Designing a nanobody against an Apilactobacillus micheneri protein

The target was the DDE-type integrase/transposase/recombinase from Apilactobacillus micheneri, possibly a single domain of it.

Target sequence: VLNGNFKSQHFGHKITTDVSEFRYGHNLINQKVYLSPVMDLYSDQIIAYNISSHPTVKFTLVALNKALSIISSKEIQTIVHSDQGIQYQSHEWVNTIKSYN

Starting nanobody, numbered sequentially along the chain: QVQLQESGGGTVQPGGSLKLSCSAAPESNFSSYAMGWFRQAPGQEREFVAGISPNGRIIYYADSVKGRFTISRDNAMNAVYLQMNSVKAEDTAVYYCAAEEDDDEDGGGGDYAYWGQGTQVTVSS

Predicted structure:
């Protein structure tokens, strides 16, 4: 029996990604930046992120690529959750998850 | 080229479980394909359900099914599966298995090019 020995088997098992909009500097009403964090749900750690003025699919995949690169060497299955379910069928998404094998 | 065949559909009560299977021909290079499950209810657009990377390490689900459905694959058996638990009436649909396009150099096509014929799942009391 090997279960329960450490929390490392929970790290990277479930990750979430999302996009948040911020107006930084308070006095700059028309400036917007976007954050795409990738968070591990068992540790509540942000594993990777990307910041850009353009909230594109590519912008979010940069953050995901960084996170998957960190996780992929642990030989565990990773469940990715995102509010942007339509992206899961995009060419960029499929190529991204394919590249981490 | 990969040819896909779904099976395991049927009628199930709300709250019940059903396991769908999708098989590829033995000569396919199945283990090199990312695989997905999609569904289409009458009068609705086809929607993504779940996806899995070629070696099975990365999986992802539509919000409507996460926590209830599980995708898995067995590359030795050239198969991908969808375990459906806690099913709801809204899960009634034809379910399709799909494989990503192997050699997409044109950049303009969809990500899933090979499709099965579908298997019907009906959730009713």

All structures and binding effects described here were predicted by computation, and none was measured.

Trial 1. Binder edits Arg57→Gly + Tyr60→Lys were predicted to be strongly unfavorable for binding relative to the starting design, the first baseline. In CDR2, Arg57 had hydrogen-bonded to the backbone of target Ile71, Ser72 and Ile76, while Tyr60 had rested against target Tyr88, Trp93 and Ile97. The variant could not be placed reliably. Removing the arginine side chain and bringing a charge to a hydrophobic patch were both plausible costs.

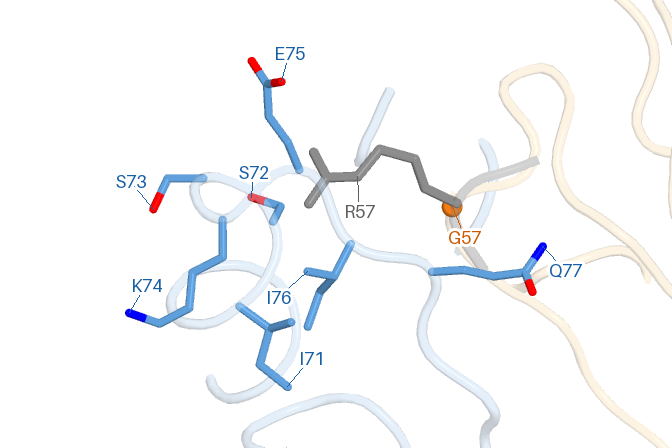
Arg57→Gly overlaid on the baseline pose near target Ile71, Ser72 and Ile76, with the old residue gray, the new orange and the target blue. The close-ups each come from a single predicted structure, whose polar contacts are dashed; the text follows the consensus of the predictions, so the two can differ.

Trial 2. With Tyr60→Phe + Asp104→Glu, predicted affinity diminished sharply versus the baseline, and no dependable complex emerged. Binder Asp104, in CDR3, had made no lasting contact, so suspicion fell on position 60. Phenylalanine kept the ring and lacked only the hydroxyl, however, and the earlier contacts did not explain so large a loss.

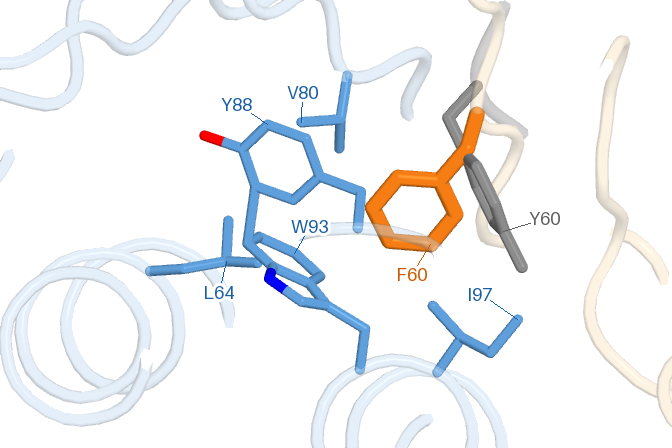
Tyr60→Phe beside target Tyr88, Trp93 and Ile97.

Trial 3. The computed verdict on Ile59→Pro + Tyr112→Leu was a large loss in affinity, with the binding mode unresolved. Binder Ile59 had formed backbone hydrogen bonds with the target strand at Thr78 and Val80. Proline has no amide hydrogen and probably disrupted that pairing. Leucine also replaced a CDR3 ring that had lain against target Gln89 and Val94, so either edit could have contributed.

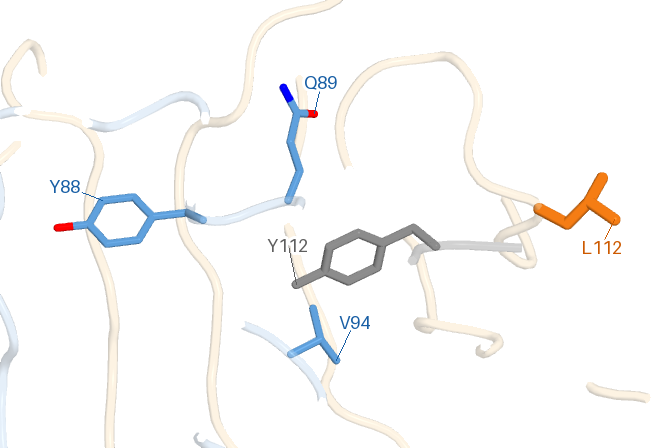
Tyr112→Leu overlaid on the baseline pose near target Tyr88, Gln89 and Val94.

Trial 4. Introducing Asn55→Tyr + Ile58→Thr into the binder greatly decreased its predicted affinity. Asn55 had hydrogen-bonded to target Asn101, and Ile58 had touched target Ile97. The new contacts were uncertain, but a bulky ring may have spoiled the hydrogen bond, while the smaller, polar threonine offered less hydrophobic surface.

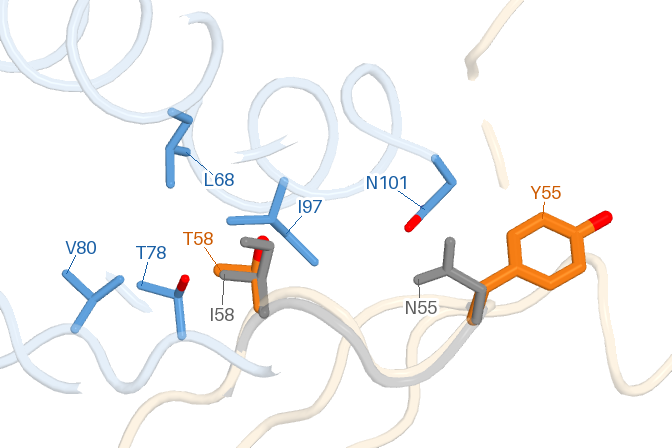
Asn55→Tyr + Ile58→Thr overlaid on the baseline pose near target Leu68, Ile97 and Asn101.

Trial 5. Our model suggested that Ser53→Gln + Asp104→Ser severely hindered recognition of the target. Binder Ser53 had formed a hydrogen bond with target Asn101, whereas Asp104 had no regular partner. Glutamine may have been too long for the space that serine occupied, though there was no trustworthy structure in which to check this.

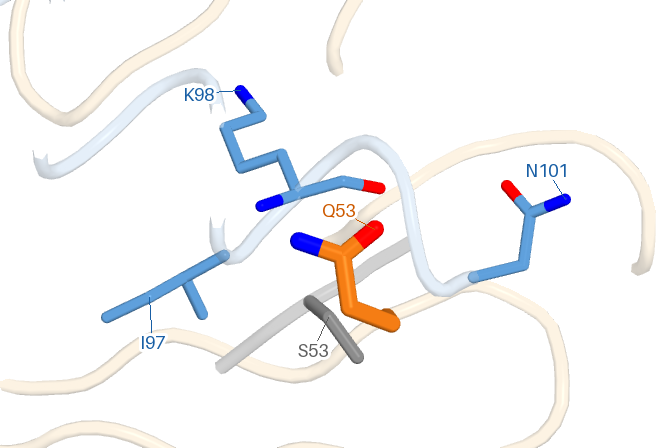
Ser53→Gln beside target Ile97, Lys98 and Asn101.

Trial 6. Against the target, the Tyr60→Phe + Asp111→Leu form was predicted to perform far worse than the baseline, and its placement was unclear. Binder Asp111 had only grazed target His91. A second loss with phenylalanine, alongside a different edit, strengthened the suspicion about position 60 without isolating it.

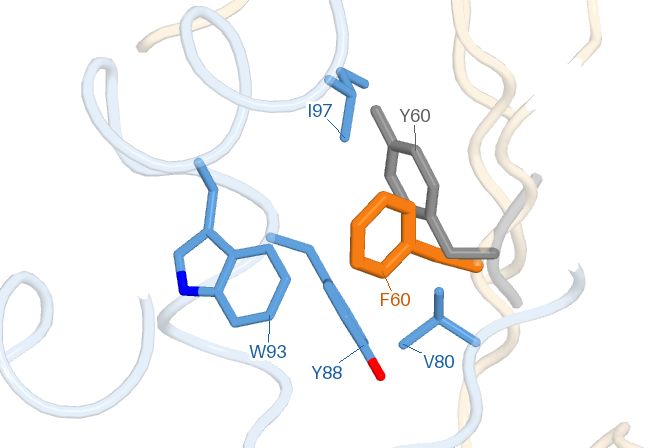
Tyr60→Phe among target Val80, Tyr88, Trp93 and Ile97.

Trial 7. The predicted effect of Ala34→Val + Glu101→Arg was favorable for binding. In CDR1, Ala34 had scarcely reached target Val94, whereas valine sat against both Val94 and Lys98, suggesting that its extra methyl groups filled a gap beside the target helix. Binder residue 101 only brushed target Lys98 before and after, so its contribution was unclear. Binder Phe48 gained contact with target Gln89 as binder Tyr112 lost it. Both edits were carried into the new baseline.

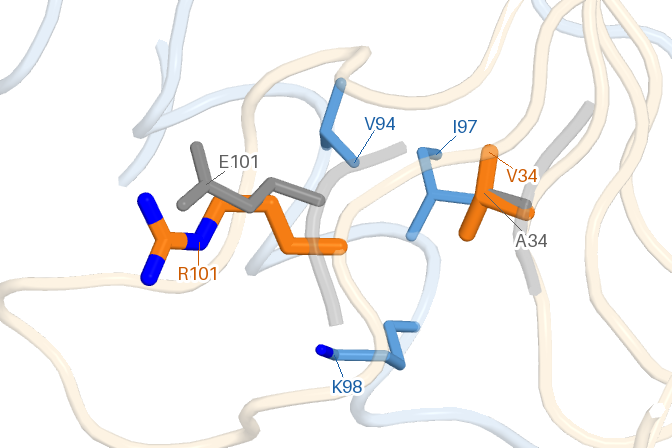
Ala34→Val + Glu101→Arg beside target Val94, Ile97 and Lys98.

Trial 8. With Arg57→Glu + Tyr60→Ala, modelled affinity fell far below the new baseline, and no convincing bound arrangement appeared. Binder Arg57 had paired its backbone with target Thr78. Glutamate could in principle do the same, but its charge may have suited the nearby target carbonyls poorly. Alanine removed the ring that had covered target Tyr88, Trp93 and Ile97.

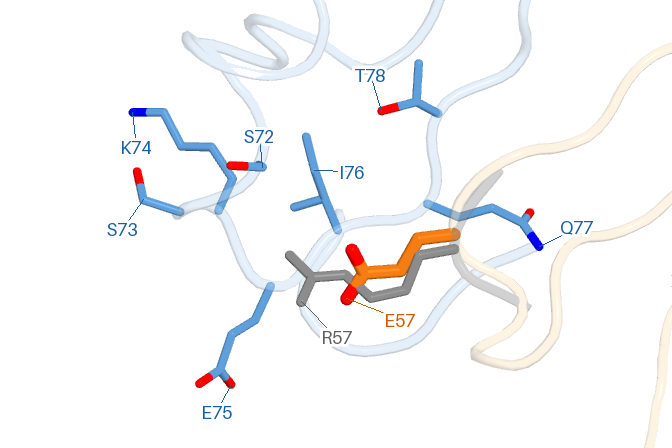
Arg57→Glu overlaid on the baseline pose near target Ser72, Glu75, Ile76 and Thr78.

Trial 9. The computed verdict on Gly56→Tyr + Tyr60→Trp was a large loss in affinity. Binder residue 56 kept its backbone hydrogen bond to target Gln77, and tryptophan added target Val80 to the contacts of Tyr60. Elsewhere, binder Pro54 lost touch with target Lys98, and binder Asp63 came near the similarly negative target Asp83. The larger rings may have shifted the binder at a cost that outweighed the extra packing.

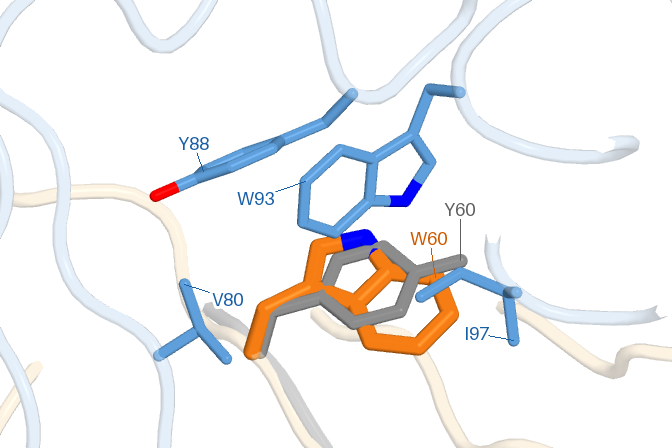
Tyr60→Trp beside target Val80, Tyr88, Trp93 and Ile97.

Trial 10. Introducing Ile58→Leu + Tyr112→Arg steeply decreased the binder's expected affinity and left its position in doubt. In the baseline, Ile58 had nestled against target Leu68 and Ile97, and Tyr112 against target Val94. Altered branching at the first site and a charge at the second could each have disturbed this hydrophobic fit.

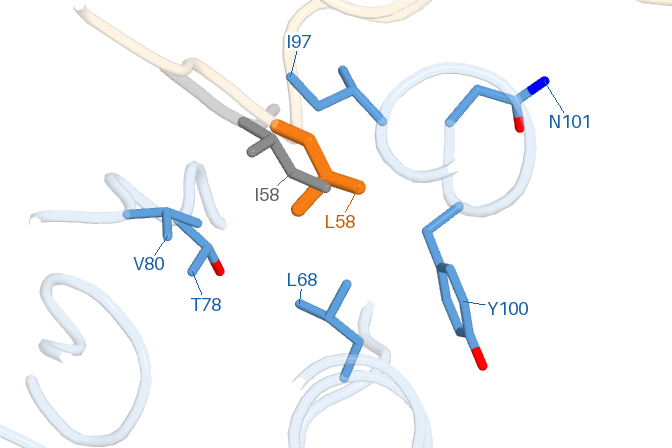
Ile58→Leu beside target Leu68, Ile97 and Tyr100.

Trial 11. Our model suggested that Asp106→Ser + Gly110→Tyr made no real difference to recognition. Neither CDR3 position held a consistent target contact before or after, which probably explained why a lost charge and an added ring were tolerated. The edits were not carried forward.

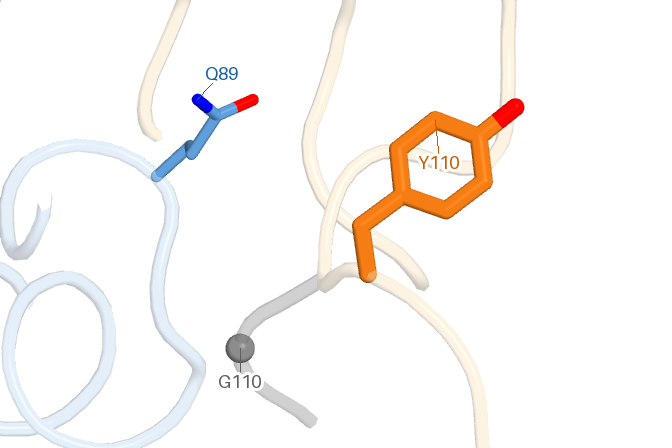
Gly110→Tyr near target Gln89, with the baseline binder overlaid on the variant's pose.

Trial 12. The Ile58→Thr + Glu100→Gln form was predicted to bind far less well than the baseline. Binder Glu100 had lain against target Val94 and formed a salt bridge with target Lys98, which neutral glutamine could not reproduce. Threonine put a polar group where isoleucine had met target Leu68 and Ile97. Both were reasonable causes, but the variant gave no reliable structure.

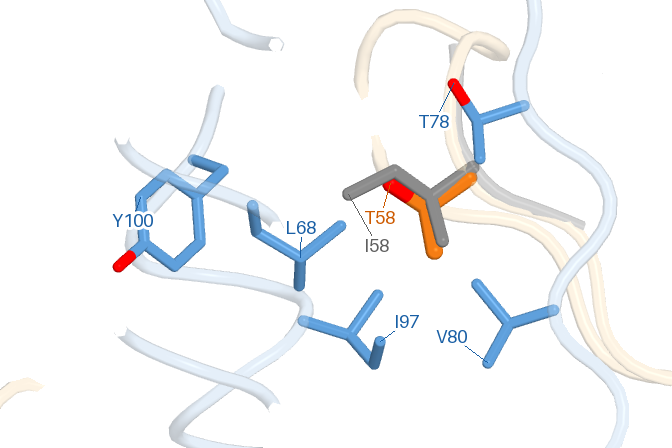
Ile58→Thr overlaid on the baseline pose near target Leu68, Ile97 and Tyr100.

Trial 13. The predicted effect of Tyr60→Phe + Gly110→Met was strongly unfavorable for binding. Phenylalanine kept the contacts with target Tyr88, Trp93 and Ile97, methionine reached target Gln89, and binder Asp111 gained a backbone hydrogen bond to that glutamine. Against these and other gains, binder Phe48 lost target Gln89 and binder Asp63 lost its hydrogen bond to target His91. This exchange did not clearly explain the size of the drop.

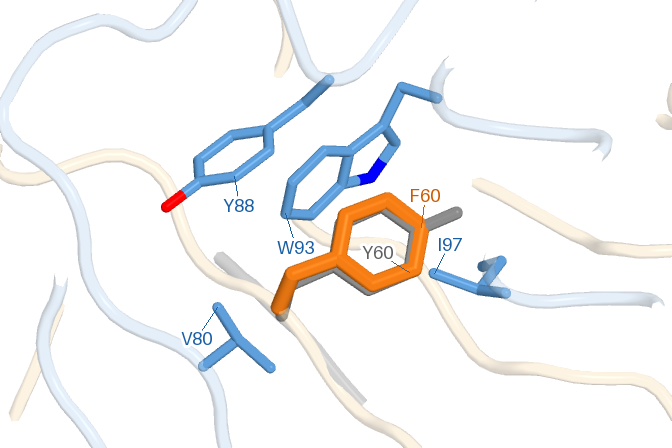
Tyr60→Phe with target Val80, Tyr88, Trp93 and Ile97.

Trial 14. With Ile58→Leu + Arg101→Val, predicted affinity diminished versus the baseline. Leucine retained target Leu68 and Ile97 and added target Thr78 and Tyr100, while valine, like arginine, only skimmed target Lys98. However, binder Asn55 lost its packing against target Asn101, and binder Asp63 its hydrogen bond to target His91. Those losses may have outweighed the local gains.

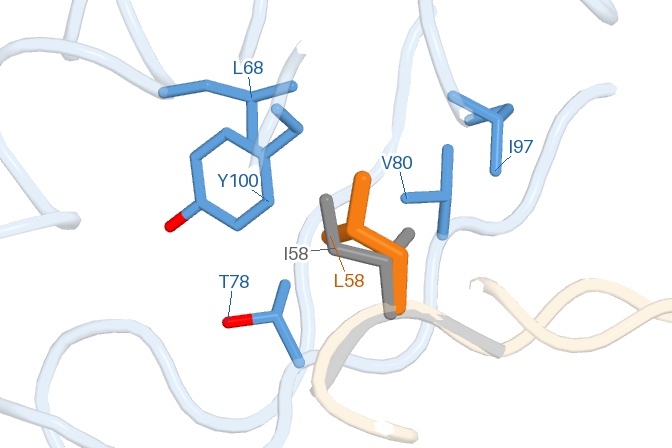
Ile58→Leu among target Leu68, Thr78, Ile97 and Tyr100.

Trial 15. The computed verdict on Tyr33→Arg + Asp111→Pro was a gain in affinity. Binder Asp111 had leaned on target His91 alone, whereas proline also met target Gln89, Ser90 and Val94. Binder Arg101 now rested against His91 too. The proline ring plausibly supplied nonpolar surface and stiffened CDR3. Binder residue 33 had no stable contact in either form, although an indirect contribution remained possible. Both edits joined the baseline.

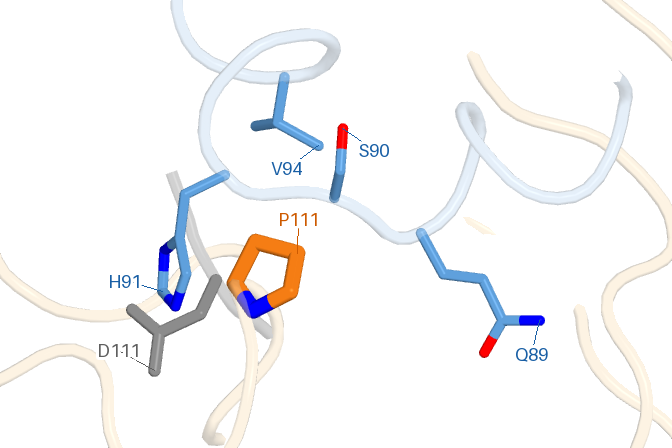
Asp111→Pro beside target Gln89, Ser90, His91 and Val94.

Trial 16. Introducing Ser53→Asp + Arg101→Tyr greatly decreased predicted affinity, leaving no well-defined complex. Binder Ser53 had lightly touched target Ile97, so aspartate may have brought a charge too near a hydrophobic surface. Binder Arg101 had both packed against and hydrogen-bonded to target His91, an arrangement the stiffer tyrosine may have been unable to match.

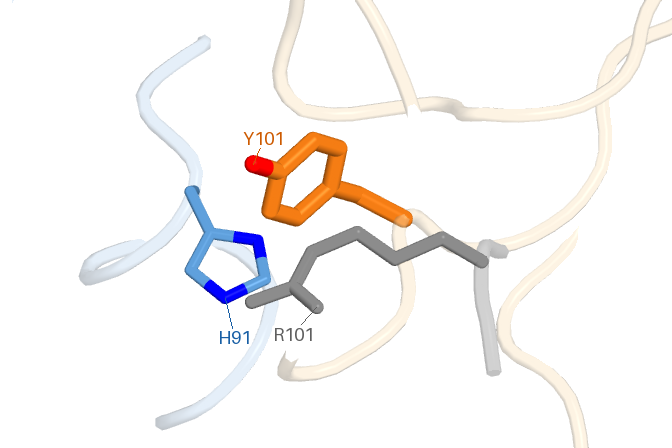
Arg101→Tyr beside target His91.

The best design came from trial 15 and carried Tyr33→Arg + Ala34→Val + Glu101→Arg + Asp111→Pro. It was predicted to bind far better than the start, and its interface was modelled with confidence.

Final sequence: QVQLQESGGGTVQPGGSLKLSCSAAPESNFSSRVMGWFRQAPGQEREFVAGISPNGRIIYYADSVKGRFTISRDNAMNAVYLQMNSVKAEDTAVYYCAAERDDDEDGGGGPYAYWGQGTQVTVSS

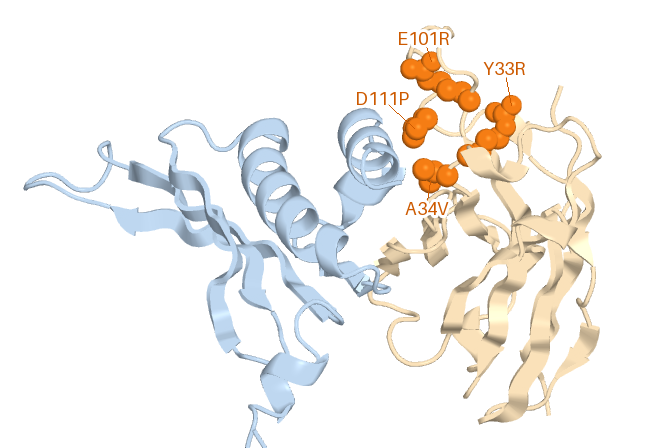
The whole final complex, with the target pale blue, the binder pale orange and the side chains that differ from the start as orange spheres.

The predictions favored a binder whose CDR2 paired with the target strand at Thr78 and Val80 through the backbones of Arg57 and Ile59. Around that pairing, they favored small residues at binder positions 53 and 56, a hydrogen-bonding Asn55, a hydrophobic Ile58 against target Leu68 and Ile97, and Tyr60 against target Tyr88, Trp93 and Ile97. The binder's framework supported this with the aromatic Phe38, Phe48 and Tyr61, and with a hydrogen bond from Asp63.

Along the target helix, the predictions favored compact nonpolar side chains, binder Val34 and Pro111, against target Val94. Binder Tyr112 added an aromatic contact there, the acidic Glu100 and Asp103 formed salt bridges with target Lys98, and binder Arg101 engaged target His91.

Every variant that replaced binder Ile58 or Tyr60, even conservatively, lost predicted affinity. The predictions also argued against proline in the paired strand, new charges beside hydrophobic patches and removal of the charge on binder Glu100. Because the edits always came in pairs, each preference for a single position remained an inference.